Nanobody mutations at the surface of proteinase inhibitor I36 SMPI

An exposed tryptophan marks the binding site on proteinase inhibitor I36 SMPI from Streptomycetaceae, among short strands and loops rich in prolines and charged residues. The structures and binding effects described here were all computed, and none was measured.

Target sequence: MRTTTPATMLTAATLAAATVLLPTAAPAAGAAAVPRGTCGPGELCLWGKPDYRGARQTHELFRVEIQNCVPLPPGTDAQSLVNRLGRPVTTYQSDECEETGEFETYPGDGTWIPQSPHRVRAFKVWER

Starting nanobody (VHH): QVQLVESGGGLVQAGGSLRLSCAASGRTDGIYTMGWFRQAPGKERDIVAAIEGSDGRTYYADSVKGRFTISRDNAKNTVYLQMNSLKPEDTAVYYCNAIFRYSGGKRMELSWGQGTQVTVSS

This is the structural model for those sequences.
Amino acid sequence: MRTTTPATMLTAATLAAATVLLPTAAPAAGAAAVPRGTCGPGELCLWGKPDYRGARQTHELFRVEIQNCVPLPPGTDAQSLVNRLGRPVTTYQSDECEETGEFETYPGDGTWIPQSPHRVRAFKVWER
Amino acid sequence: QVQLVESGGGLVQAGGSLRLSCAASGRTDGIYTMGWFRQAPGKERDIVAAIEGSDGRTYYADSVKGRFTISRDNAKNTVYLQMNSLKPEDTAVYYCNAIFRYSGGKRMELSWGQGTQVTVSS
Repeated sequence: MRTTTPATMLTAATLAAATVLLPTAAPAAGAAAVPRGTCGPGELCLWGKPDYRGARQTHELFRVEIQNCVPLPPGTDAQSLVNRLGRPVTTYQSDECEETGEFETYPGDGTWIPQSPHRVRAFKVWER
Repeated sequence: QVQLVESGGGLVQAGGSLRLSCAASGRTDGIYTMGWFRQAPGKERDIVAAIEGSDGRTYYADSVKGRFTISRDNAKNTVYLQMNSLKPEDTAVYYCNAIFRYSGGKRMELSWGQGTQVTVSS
């Protein structure tokens, strides 16, 4: 039986290293080139041709009134889409959202449709 | 409902090949399209390839054209992704999904598989 003494290391380490390099928030890549078929959260993306080709239009959830018919700009239509609004979307062949023509409802949890079953002229966004 | 089970992921050297499988079960007669997606760490999930249920028309993301091939065996309700000439930037969790329509409905539904890891070492 003999005593053991714990070695106490006193480390006075006051490192006030102000690392000045805050990582810049990745620039909001909304202005950067968006790869074909990419659609950001909170967006509905529509393309004039299948396979996310042709003229692209983007509709943001906060700019769209729920349950209102939103016609695409005159002279445009869409044949592919990505729904990332977080809400269901109905797409319509009718530019007045009439259900006498073709229409289809897609979930909001990230739906990628390389070819719409109809030419899209209008849409509605639903609460659920 | 449609259930999806992926398989075929793993570790492979750059330049190598893997074949992913996605077996669908349940109400598979309503499938409109099936697709492969991938999600790398810190990135959003992106489409890789898709195949239509009706006519077999295929879609490929530009980053994989010429290297990846999607195909379907309708008798087995299985979709494959043949991945050739793999690069380290192909490293991701790969997900299968299916878009399907309720019998007689105008509302599509979405199912995802559990994901399978693909790791390409340099």

Numbering runs sequentially along each chain, without an antibody scheme. At the start, the binder's framework residues Phe37 and Ile47 lay against target Trp112. CDR1 and CDR2 met the loop around target Gln115, while CDR3 followed the strand from Phe103 to Tyr106. Each variant was made from, and compared with, the best design so far.

Y32W with I99W was predicted to impair binding severely. In CDR1, Tyr32 had hydrogen-bonded to the backbone of target Gln115 and rested on Pro117, while Ile99 in CDR3 had touched target Thr111 and Ile113. The variant could not be placed reliably, perhaps because one or both tryptophans were too bulky.

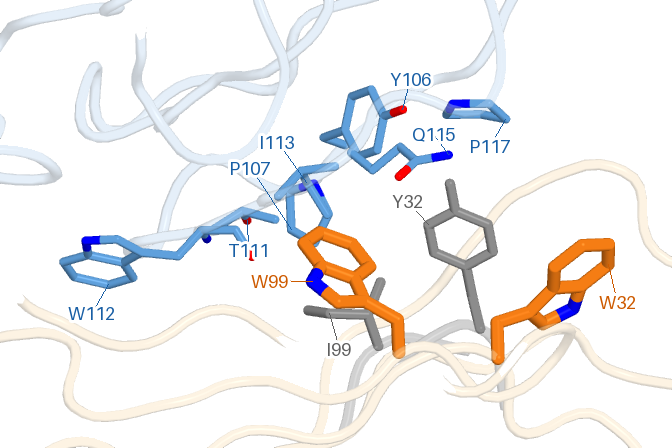
Y32W and I99W overlaid on the earlier pose, with old side chains gray, new ones orange, and target residues including Thr111, Ile113, Gln115 and Pro117 blue. Here and below, any dashes link polar atoms that lie close in one sampled model; the text goes by what most predictions agree on, which may be fewer bonds.

E52D in CDR2 raised predicted affinity and was kept. Glu52 had leaned on target Gln115, whereas the shorter aspartate found no lasting partner, and binder Lys106 lost its backbone hydrogen bond to target Thr105. These losses did not explain the gain.

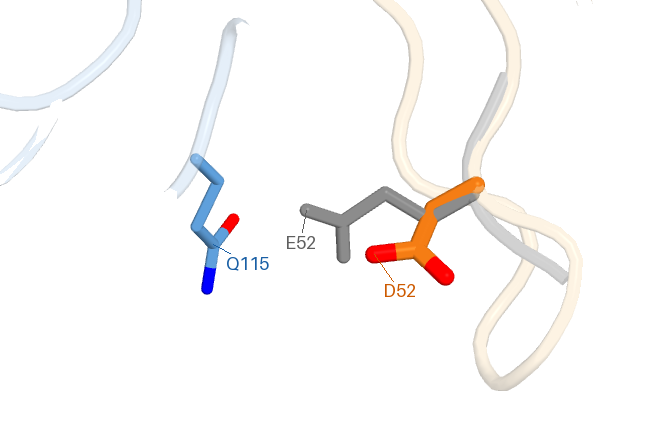
E52D beside target Gln115.

With D52L and R57S, the modelled interaction got stronger, and both were carried forward. Leu52 restored contact with target Gln115. Nearby in CDR2, Ser57 only grazed that glutamine, giving up the arginine's hydrogen bond to it and salt bridge to target Asp51. An uncharged surface may have suited this spot, though neither mutation was tested alone.

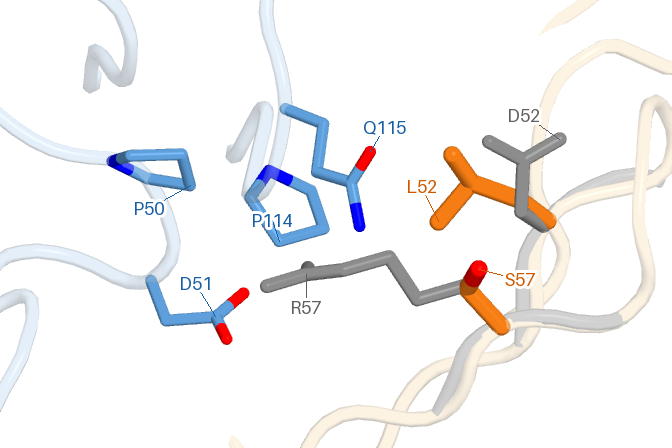
D52L and R57S near target Asp51, Pro114 and Gln115.

Combining S57R with R107E made predicted affinity far lower. Ser57 had skimmed target Gln115 and Arg107 in CDR3 had lain against target Thr105, but no dependable complex emerged for the variant. Since earlier designs tolerated Arg57, the likelier cause was the new negative charge near target Glu104.

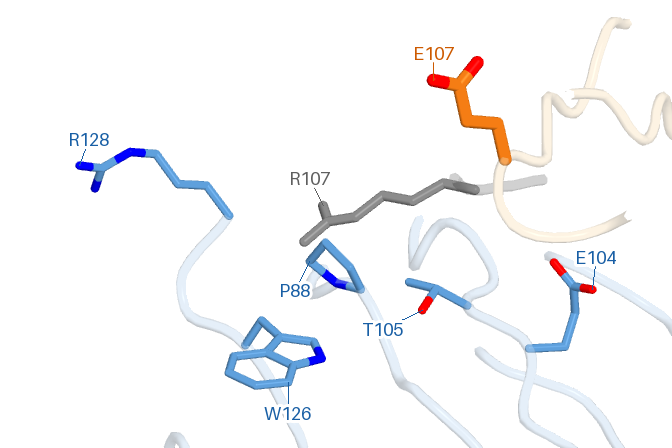
R107E superimposed on the earlier pose, near target Glu104, Thr105 and Arg128.

Y32H and R107Y together weakened the modelled interaction greatly. Tyr107 preserved the contact with target Thr105, but His32 held neither Gln115 nor Pro117 on the target, and binder Lys65 came near the like-charged target Arg36. Histidine may have been too short to replace tyrosine, although either mutation could have contributed.

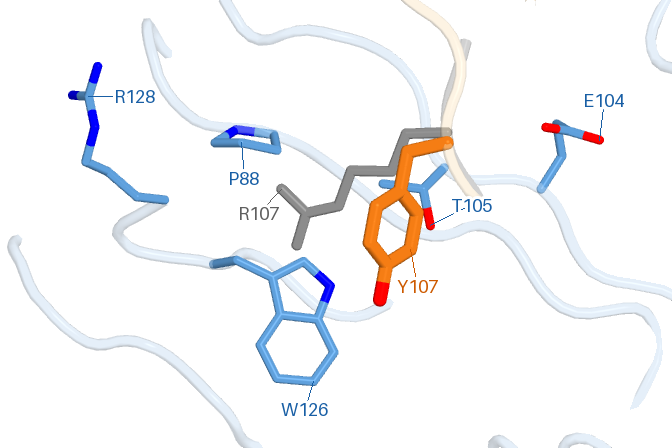
R107Y with target Glu104, Thr105 and Trp126.

E109Y in CDR3 left predicted affinity about the same and was not kept. Both side chains merely brushed target Pro107, suggesting a peripheral position. Binder Lys106 regained contacts with target Glu102, Phe103 and Thr105, without evident benefit.

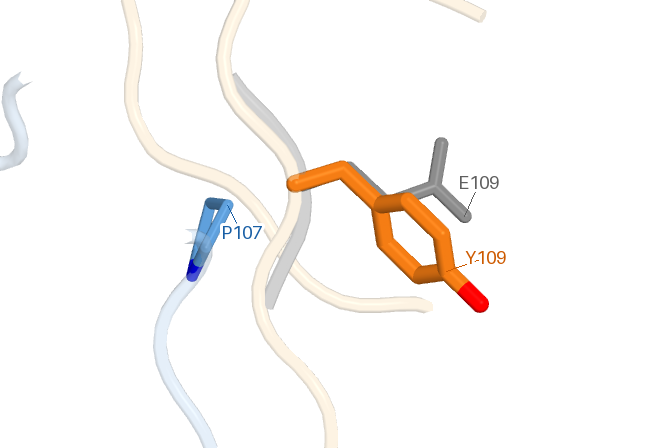
E109Y next to target Pro107.

Y59K with L110T made little difference to predicted binding, and the pair was set aside. In CDR2, Lys59 retained the tyrosine's contact with target Asp51 but not with Tyr52 or Pro114. In CDR3, Thr110 sat as loosely as leucine had. Gains elsewhere, including binder Ile47 against target Gly37, may have offset the losses.

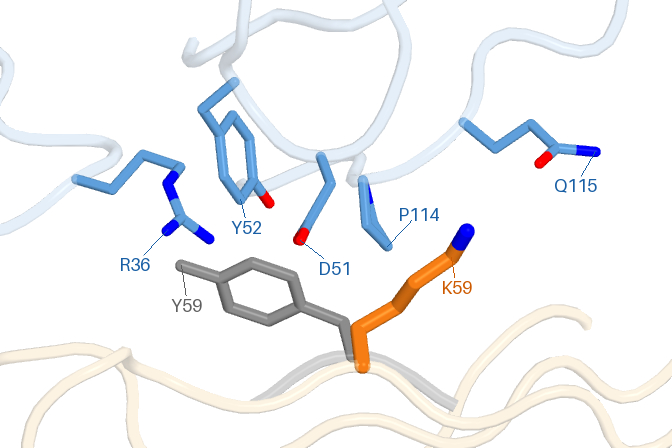
Y59K among target Asp51, Tyr52 and Pro114.

T33V with L110G was predicted to improve binding, and this became the best design so far. Thr33 in CDR1 had lacked a stable partner, whereas the similarly sized but nonpolar valine settled against target Pro114. Gly110 shed a side chain that had hardly engaged the target, and binder Lys106 recovered contacts with target Glu102 and Phe103. The hydrophobic contact with proline plausibly helped, but its effect could not be separated from the glycine's.

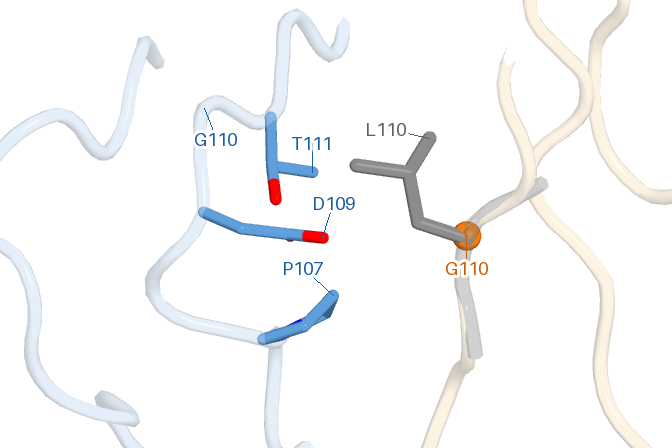
L110G near target Pro107, Asp109 and Thr111.

Predicted affinity fell sharply with V33A and G110Y. Ala33 no longer reached target Pro114. Tyr110 met target Pro107 and Thr111 and hydrogen-bonded to the Trp112 backbone, yet binder Ile99 lost target Thr111, binder Asp62 lost its salt bridge to target Arg36, and the binder's own Trp112 parted from target Trp112. The large ring may have made its contacts at the expense of the wider interface.

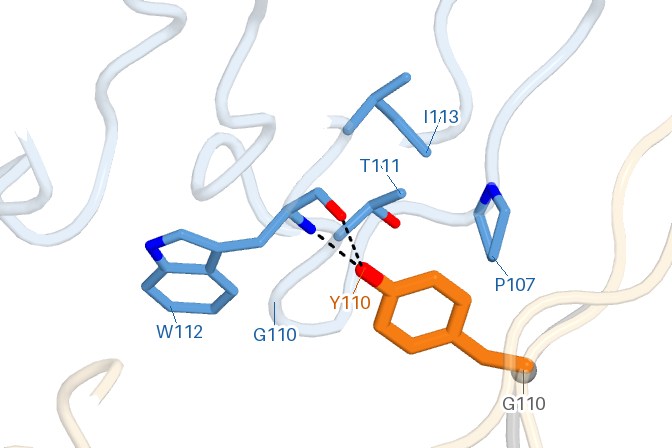
G110Y beside target Pro107, Thr111 and Trp112.

The modelled interaction was much weaker with R107G and M108A in CDR3. Gly107 lost the arginine's contact with target Thr105 and a backbone hydrogen bond to Glu104. Ala108 still paired with the target Thr105 backbone and touched Tyr106, but a backbone hydrogen bond replaced methionine's packing against Glu104. Binder Lys106 also let go of target Glu102 and Phe103. Backbone pairing apparently needed support from longer side chains.

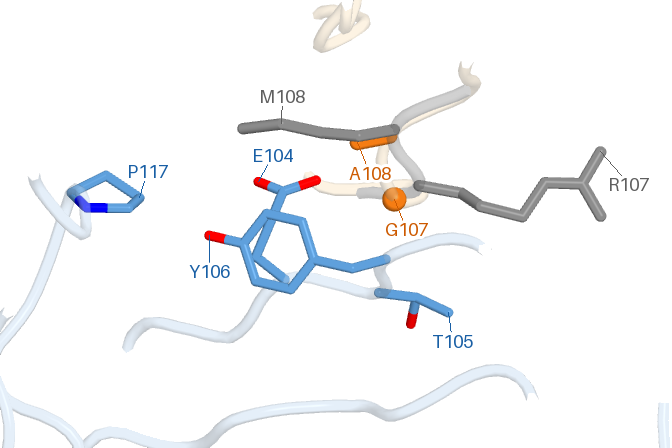
R107G and M108A along target Glu104, Thr105 and Tyr106.

K106R had essentially no effect on predicted affinity, so lysine stayed. Arginine kept the salt bridge to target Glu102, the contact with Phe103 and the backbone pairing with Thr105, adding a hydrogen bond to the Phe103 backbone. Either long, positive side chain seemed adequate.

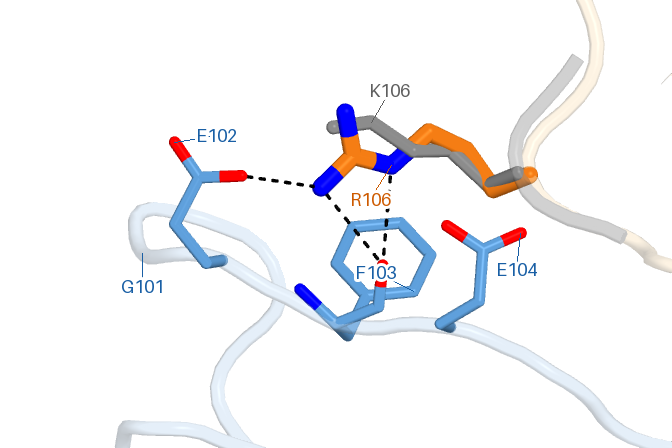
K106R with target Glu102 and Phe103.

R101E plus K106Y was predicted to impair binding greatly. Binder Arg101 and Lys106 had formed salt bridges with target Glu104 and Glu102, respectively, and the variant had no trustworthy binding orientation. Removing both positive charges and adding a negative one probably made CDR3 a poor match for this acidic stretch.

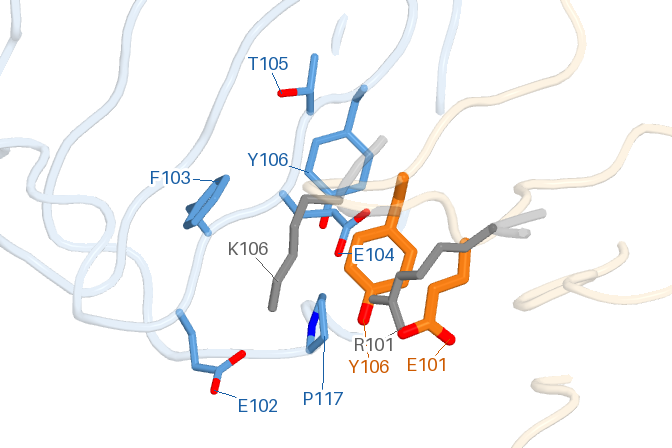
R101E and K106Y overlaid on the earlier pose, near target Glu102, Phe103 and Glu104.

R107W with M108K gave far lower predicted affinity. The original residues had lined target Glu104, Thr105 and Tyr106, but the variant's placement was too uncertain to assign contacts. Tryptophan may have crowded the strand, or lysine may have put a charge where methionine's nonpolar chain fitted.

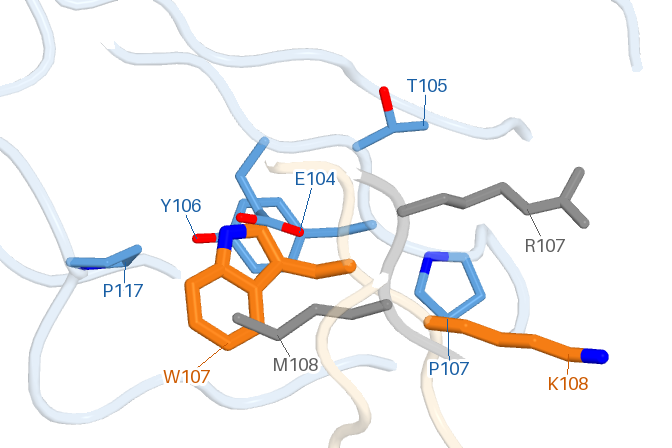
R107W and M108K on the earlier pose, beside target Glu104, Thr105 and Tyr106.

After Y102F in CDR3, the modelled interaction was about as strong as before, and the mutation was not retained. Neither ring made a lasting target contact, so the hydroxyl appeared dispensable. A new salt bridge between binder Asp62 and target Arg53 brought no clear advantage.

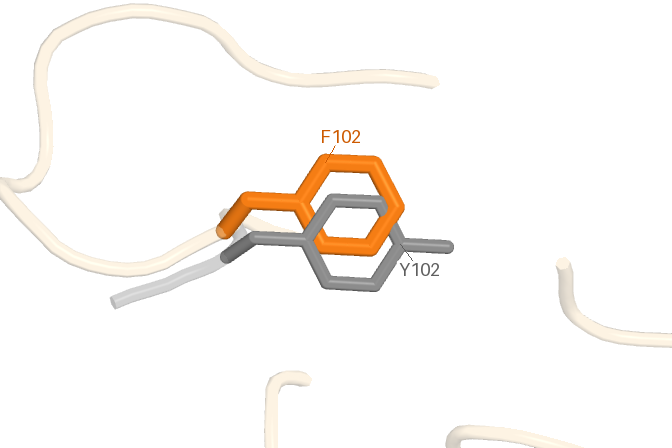
Y102F, with no target residue close enough to draw.

Y32S together with R101Y lowered predicted affinity steeply. The mutations removed the ring that had spanned target Gln115 and Pro117 and the charge that had paired with target Glu104. No reliable arrangement was found for the complex, and either loss could have been responsible.

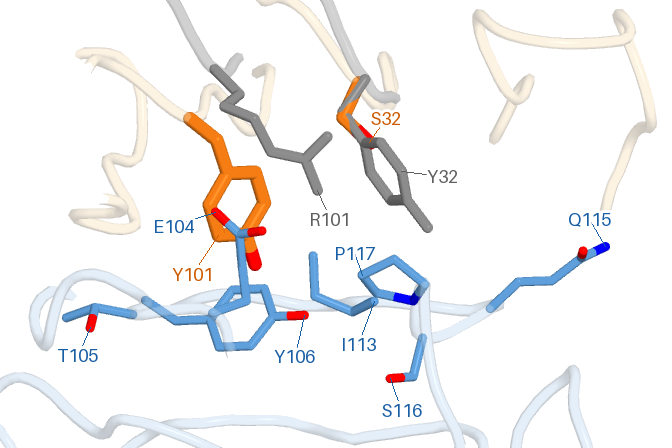
Y32S and R101Y superimposed on the earlier pose, near target Glu104, Gln115 and Pro117.

The best design overall carried T33V, E52L (by way of aspartate), R57S and L110G. Its predicted affinity was far higher than that of the starting nanobody, and its interface was modelled with confidence.

Final sequence: QVQLVESGGGLVQAGGSLRLSCAASGRTDGIYVMGWFRQAPGKERDIVAAILGSDGSTYYADSVKGRFTISRDNAKNTVYLQMNSLKPEDTAVYYCNAIFRYSGGKRMEGSWGQGTQVTVSS

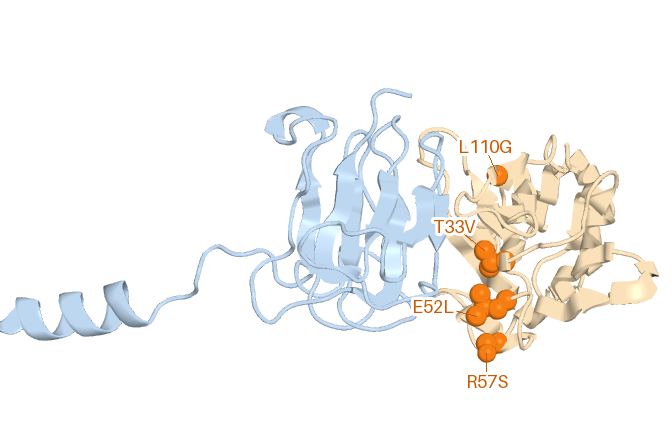
The final complex, with the target pale blue, the binder pale orange and side chains that differ from the start as orange spheres.

Overall, the predictions favored a binder that covered target Trp112 with hydrophobic framework residues (Phe37, Ile47 and its own Trp112), although these were never varied. Against the target loop from Pro114 to Pro117, they favored a hydrogen-bonding tyrosine at binder position 32, nonpolar side chains at 33 and 52, and a small serine at 57. Along the target's acidic stretch from Glu102 to Tyr106, they favored backbone pairing supported by long, positive side chains at binder positions 101, 106 and 107 and methionine at 108. The changes to avoid, all inferred from paired mutations, were replacing Tyr32, shrinking Val33, adding large aromatic rings at 99 or 110, and stripping positive charge or side-chain packing from the part of CDR3 that followed the strand.